# Changes to an antibody Fv directed at mRNA interferase

The target, a bacterial mRNA interferase: MKRGEIRWANLPGPTGSGPGHRRPVLVVQSNPFNQSRIATVIVAVITSNLALAEAPGNVRLSKRDSGLSRPSTINVSQLVTLDRALLGERVGVLPAVILARVDDGLRLIIGV

The starting Fv, numbered sequentially along each chain: VH: QVQLQESGPGLVKPSQTLSLTCTVSAYSITDRYGWNWIRQHPGKGLEWIGYIHYSGKTFYNPSLKSRVTISRDTSKNQFSLKLSSVTAADTAVYYCARRGSNEYFDSWGQGTTLTVSS VL: DIQMTQSPSSLSASVGDRVTITCRASQNIYKELAWYQQKPGKVPKPLIYSASTLDSGVPSRFSGSGSGTDFTLTISSLQPEDVATYFCHQSASENETFGAGTKLELK

All structures and binding outcomes here are computed predictions, not measurements.

## Trial 1: arginine in place of heavy-chain His53, methionine in place of light-chain Ala92

These changes greatly weaken predicted binding. His53 hydrogen-bonds to the target's Arg64 backbone and rests against Arg64 and Gly67, while Ala92 grazes target Arg70 and Pro71. Longer side chains may crowd either site, but the variant cannot be placed reliably. The starting design remains the incumbent, the best so far.

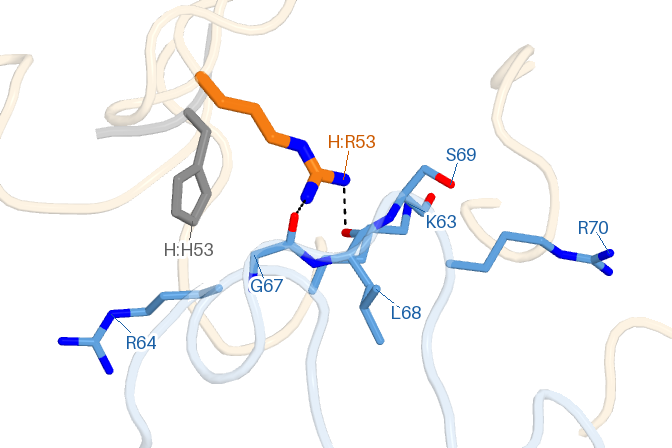
Arginine (orange) in place of heavy-chain His53 (gray), with target Arg64 and Gly67 (blue). In every panel, a dashed line is a polar contact in that particular model; only those that persist from model to model count as bonds in the text.

## Trial 2: alanine in place of heavy-chain Ser101, threonine in place of light-chain Tyr30

In this variant, predicted recognition is far poorer than in the incumbent. Ser101 touches target Arg64, and Tyr30 covers target Asn49, Leu50 and Ala51. Smaller side chains probably surrender contact surface, although no dependable complex emerges.

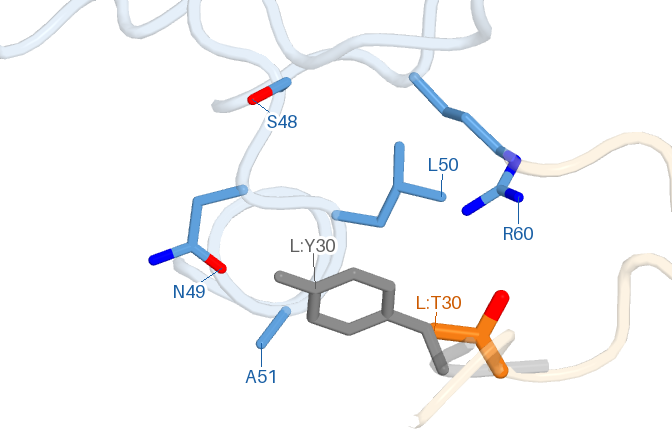
Threonine in place of light-chain Tyr30, with target Asn49, Leu50 and Ala51.

## Trial 3: arginine in place of heavy-chain Tyr51

The Arg51 variant, set against the incumbent, is a weaker predicted binder. Tyr51 only brushes target Lys63 and Leu68. Arginine might repel that lysine in these surroundings, but the variant's binding geometry is uncertain.

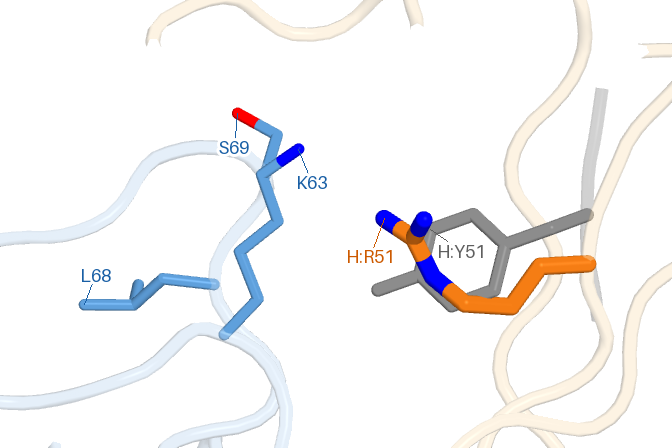
Arginine in place of heavy-chain Tyr51, with target Lys63 and Leu68.

## Trial 4: tyrosine in place of heavy-chain His53, asparagine in place of heavy-chain Phe59

The predicted result is a large loss of binding relative to the incumbent. Tyrosine may disrupt the hydrogen bond from His53 to the target backbone, and asparagine lacks the ring that Phe59 lays against target Leu68 and Ser69. Neither change is isolated, and the modeled complex is unreliable.

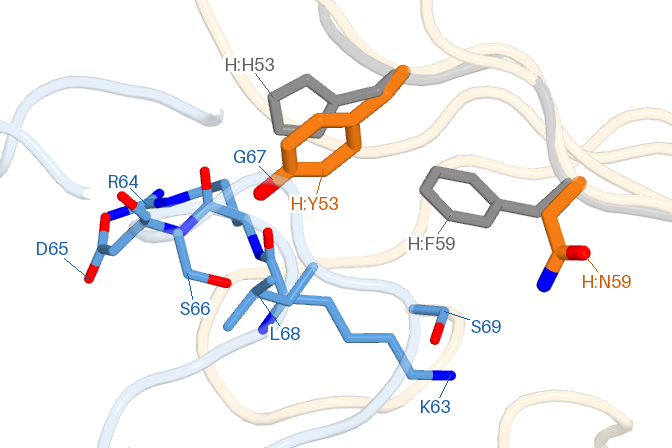
Heavy-chain Tyr53 and Asn59 overlaid on the incumbent's pose, with target Arg64, Leu68 and Ser69.

## Trial 5: threonine in place of heavy-chain Phe59

Next to the incumbent, the Thr59 variant is expected to bind far worse. Its orientation is unresolved, but this single change suggests that a small polar side chain cannot replace the ring covering target Leu68 and Ser69.

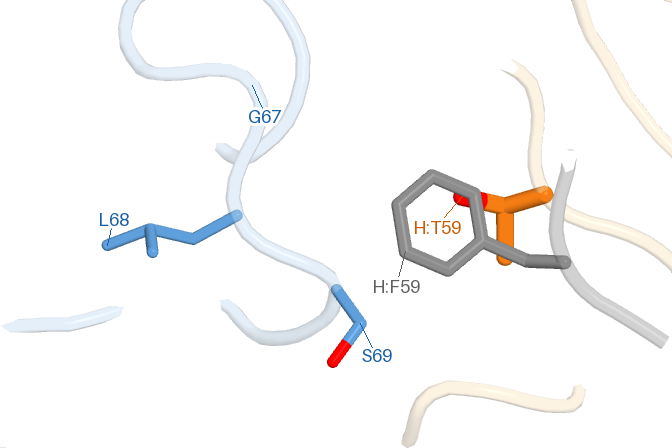
Threonine in place of heavy-chain Phe59, with target Leu68 and Ser69.

## Trial 6: asparagine in place of light-chain Glu94

Variant Asn94 shows essentially no change in computed affinity. Glu94 lies against target Ser69, whereas asparagine only skims Ser69 and Arg70. Heavy-chain Arg32 and Tyr54 also lose contacts with target Arg64. The glutamate's charge appears dispensable, but the incumbent stays.

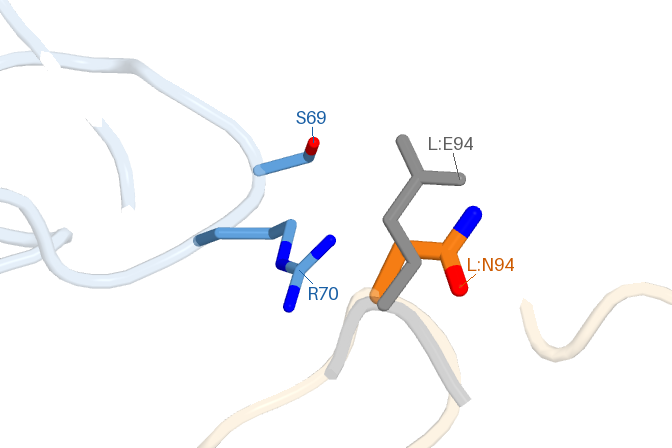
Asparagine in place of light-chain Glu94, with target Ser69 and Arg70.

## Trial 7: tyrosine in place of light-chain Ser91, tryptophan in place of light-chain Glu94

Together these changes sharply weaken predicted binding. Ser91 lightly touches target Lys63 and Pro71, and Glu94 meets target Ser69. Two bulky rings may overfill this loop's space, though no trustworthy pose confirms it.

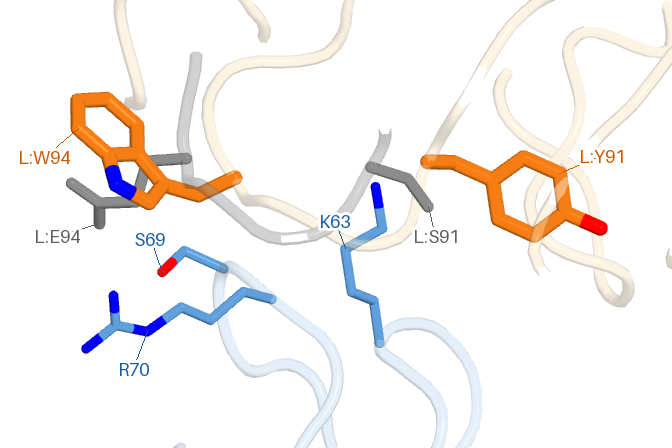
Light-chain Tyr91 and Trp94 in place of serine and glutamate, with target Lys63 and Ser69.

## Trial 8: glutamate in place of heavy-chain Arg99, arginine in place of light-chain Lys31

In this variant, predicted recognition is improved over the incumbent. Arg99 holds a positive charge near target Lys63, whereas Glu99 contacts target Arg64 and forms a salt bridge with it. Heavy-chain Glu103 gains a bridge to target Arg60, and light-chain Ser91 a backbone hydrogen bond to target Lys63.

The charge reversal plausibly suits this basic patch. Neither residue at light-chain position 31 contacts the target steadily, but the changes are not tested separately. Both are carried forward.

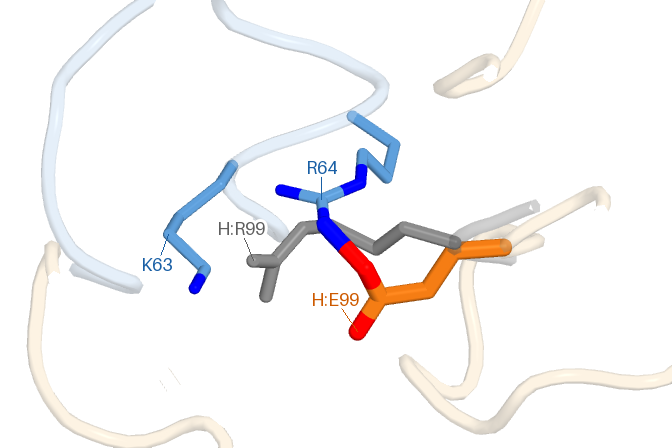
Glutamate in place of heavy-chain Arg99, with target Lys63 and Arg64.

## Trial 9: isoleucine in place of heavy-chain Glu103, serine in place of light-chain Glu94

This variant, set against the new incumbent, is a weaker predicted binder. Isoleucine touches target Arg60 and Ser62 but loses the salt bridge to Arg60 and the hydrogen bond to the Lys63 backbone. Ser94 preserves contact with target Ser69, making the heavy-chain change the likelier cause.

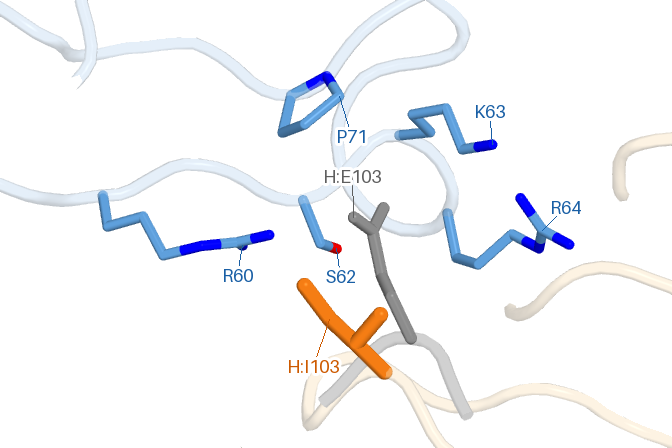
Isoleucine in place of heavy-chain Glu103, with target Arg60, Ser62 and Lys63.

## Trial 10: arginine in place of heavy-chain Tyr51

For Arg51 alongside heavy-chain Glu99, the computed result is a loss of binding. Tyrosine's packing against target Arg64 gives way to a like charge near target Lys63. Glu99 gains a salt bridge to that lysine, apparently too little compensation, while light-chain Glu96 loses one to target Arg64.

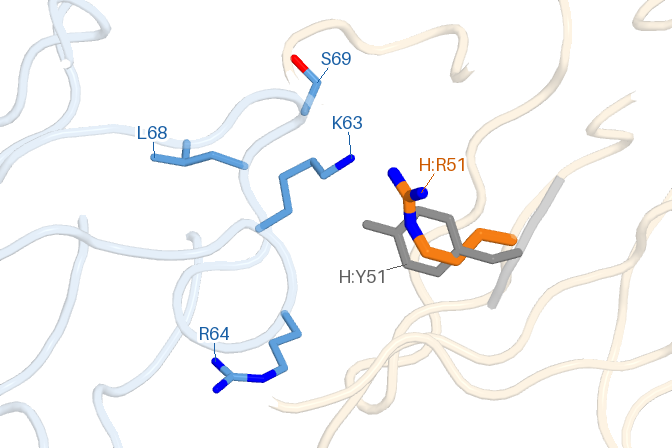
Arginine in place of heavy-chain Tyr51, with target Lys63 and Arg64.

## Trial 11: arginine in place of heavy-chain Glu103, glutamine in place of light-chain Glu32

Next to the incumbent, this variant is predicted to bind much worse. Both glutamates form salt bridges with target Arg60. Reversing one charge and neutralizing the other probably removes that anchor, and no convincing complex is found.

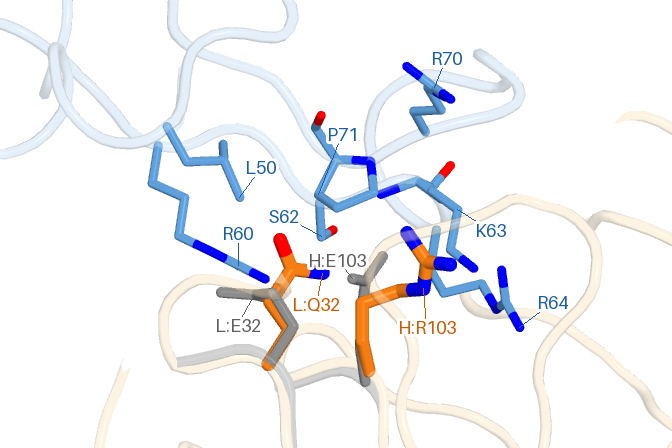
Heavy-chain Arg103 and light-chain Gln32 overlaid on the incumbent's pose, with target Leu50, Arg60 and Lys63.

## Trial 12: tryptophan in place of heavy-chain Glu99, aspartate in place of light-chain Tyr30

This variant shows a large loss in computed affinity. Tryptophan cannot keep the salt bridge to target Arg64, and charged aspartate seems a poor substitute for a ring against target Leu50. The new contacts cannot be established.

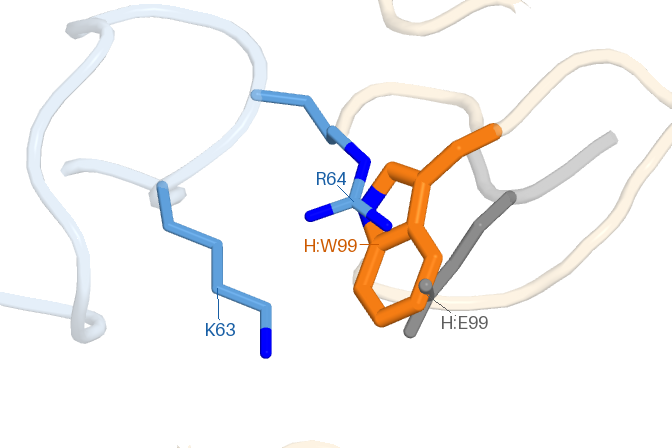
Tryptophan in place of heavy-chain Glu99, with target Lys63 and Arg64.

## Trial 13: valine in place of light-chain Tyr30

Valine here weakens predicted binding. Like tyrosine, it contacts target Leu50, but light-chain Ser91 loses its backbone hydrogen bond to target Lys63. Hydrophobicity alone seems insufficient, so the ring's breadth may matter.

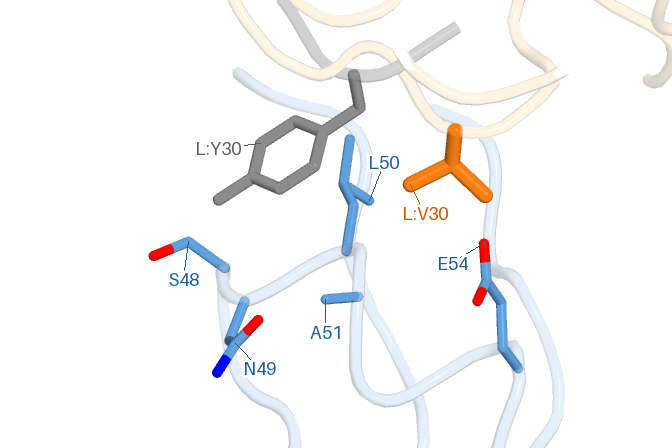
Valine in place of light-chain Tyr30, with target Asn49, Leu50 and Ala51.

## Trial 14: leucine in place of heavy-chain Tyr54

In the Leu54 variant, predicted recognition is improved over the incumbent. Tyrosine hydrogen-bonds to the target's Asp65 backbone, while leucine merely grazes target Arg64. Heavy-chain Arg32 gains packing and a backbone hydrogen bond with Arg64 despite their like charges, while heavy-chain Tyr51 and Glu99 lose their contacts with it. This mixed exchange does not clearly explain the gain. Leu54 is carried forward.

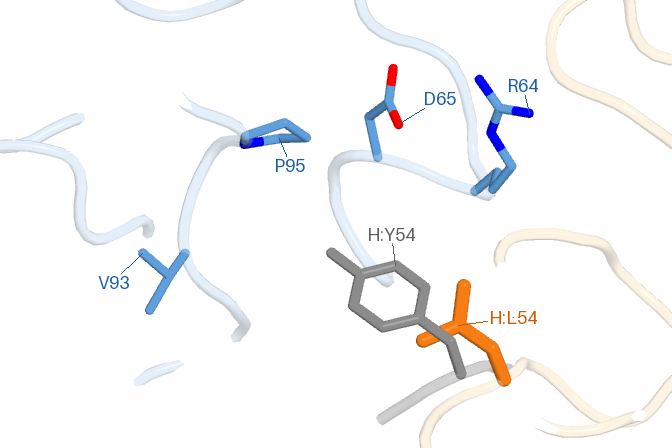
Leucine in place of heavy-chain Tyr54, with target Arg64 and Asp65.

## Trial 15: tryptophan in place of heavy-chain His53, valine in place of light-chain Tyr30

This variant, set against the incumbent, is a far weaker predicted binder. Histidine hydrogen-bonds to the target backbone at Lys63 and Arg64; tryptophan keeps only the latter bond, though it also reaches target Ser66. Valine gives up contact with target Asn49. Both changes may contribute.

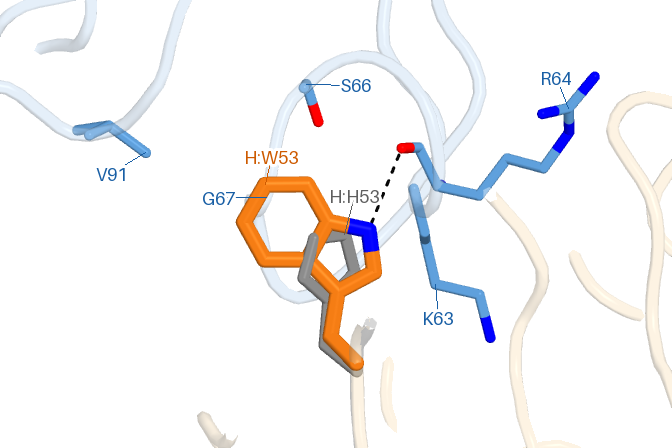
Tryptophan in place of heavy-chain His53, with target Lys63, Arg64 and Ser66.

## Trial 16: leucine in place of heavy-chain Gly34, arginine in place of heavy-chain Tyr51

The predicted result is a gain in binding over the incumbent. Where glycine makes no steady contact, leucine nestles against target Lys63 and Arg64. Arg51 retains tyrosine's packing against Lys63 despite the like charge, and heavy-chain Glu103 gains a salt bridge to that lysine.

Arg51 alone is unfavorable in earlier backgrounds, so the added packing and nearby acids may accommodate or outweigh it. Leu34 is not tested alone, and both changes are carried forward.

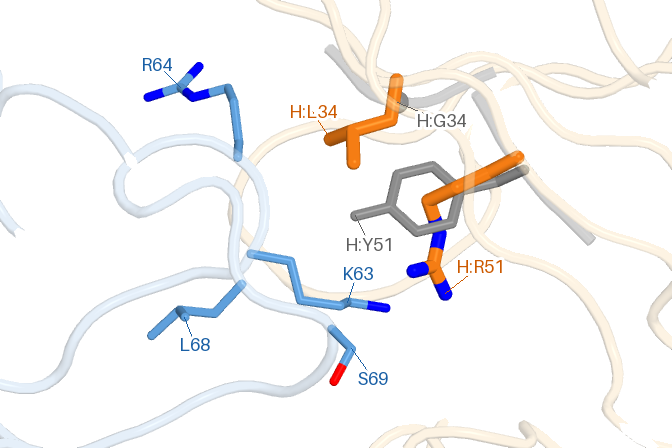
Heavy-chain Leu34 and Arg51 in place of glycine and tyrosine, with target Lys63 and Arg64.

## Trial 17: asparagine in place of heavy-chain Arg32, lysine in place of heavy-chain Glu103

Next to the incumbent, this variant is expected to bind far worse. Arg32 bonds to target Arg64 through its own backbone, as asparagine could. Lysine, however, would probably repel target Arg60 and Lys63, the salt-bridge partners of Glu103. The model settles on no clear arrangement.

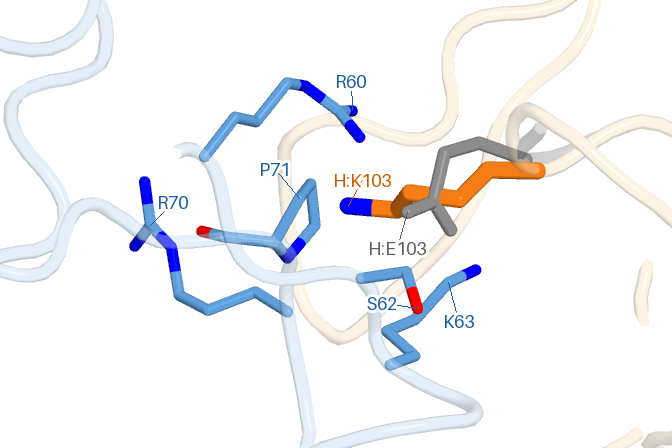
Lysine in place of heavy-chain Glu103, overlaid on the incumbent's pose, with target Arg60 and Lys63.

## Trial 18: arginine in place of heavy-chain Tyr33, isoleucine in place of heavy-chain Phe59

This variant shows a loss in computed affinity. Arginine brings positive charge near target Arg64, which tyrosine only brushes. Isoleucine keeps contact with target Ser69 but not Leu68, and heavy-chain His53 loses its bond to the target's Lys63 backbone. Either change could be responsible.

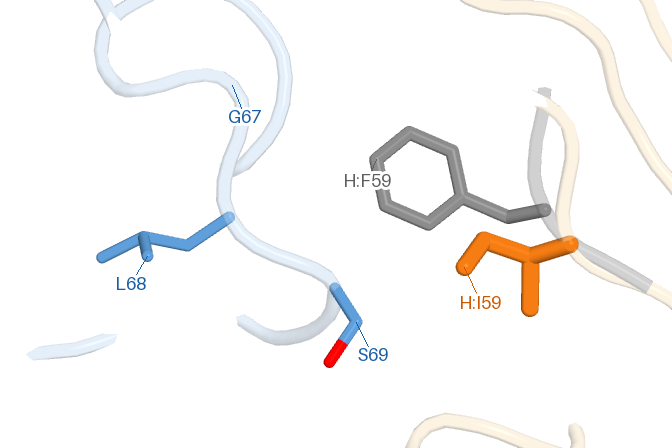
Isoleucine in place of heavy-chain Phe59, with target Leu68 and Ser69.

## The final design and what the target favors

The best design, from trial 16, carries heavy-chain Leu34, Arg51, Leu54 and Glu99 and light-chain Arg31. Its interface is modeled with confidence, and it is predicted to bind far better than the start.

Final sequence: VH: QVQLQESGPGLVKPSQTLSLTCTVSAYSITDRYLWNWIRQHPGKGLEWIGRIHLSGKTFYNPSLKSRVTISRDTSKNQFSLKLSSVTAADTAVYYCAREGSNEYFDSWGQGTTLTVSS VL: DIQMTQSPSSLSASVGDRVTITCRASQNIYRELAWYQQKPGKVPKPLIYSASTLDSGVPSRFSGSGSGTDFTLTISSLQPEDVATYFCHQSASENETFGAGTKLELK

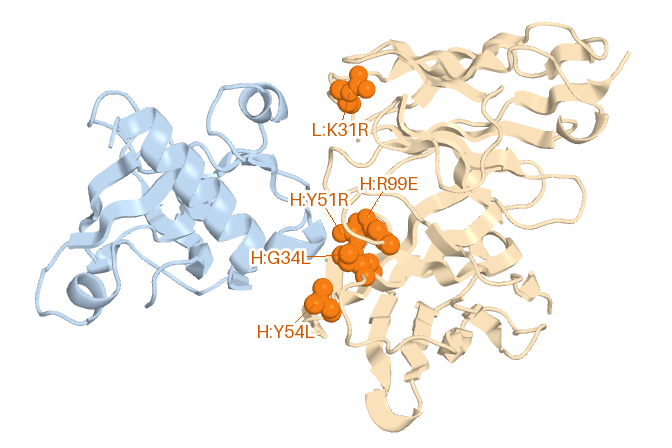
The final complex, with the target pale blue, the binder pale orange and changed side chains as orange spheres.

The predictions favor acidic side chains around the target's basic patch: light-chain Glu32 facing Arg60, heavy-chain Glu99 and light-chain Glu96 facing Lys63, and heavy-chain Glu103 bridging both. They also favor aromatic rings at light-chain position 30, over target Leu50, and heavy-chain position 59, over target Leu68 and Ser69. Along target Lys63 and Arg64, the preferred arrangement has heavy-chain His53 bonding to the backbone, with heavy-chain Leu34 and Arg51 together supplying packing.

The predictions disfavor shrinking those rings, removing the charge of heavy-chain Glu103 and enlarging heavy-chain His53, although the last two are tested only in paired changes. Added positive charge near the basic patch is generally disfavored too, but heavy-chain Arg51 shows that a side chain must be judged with its neighbors.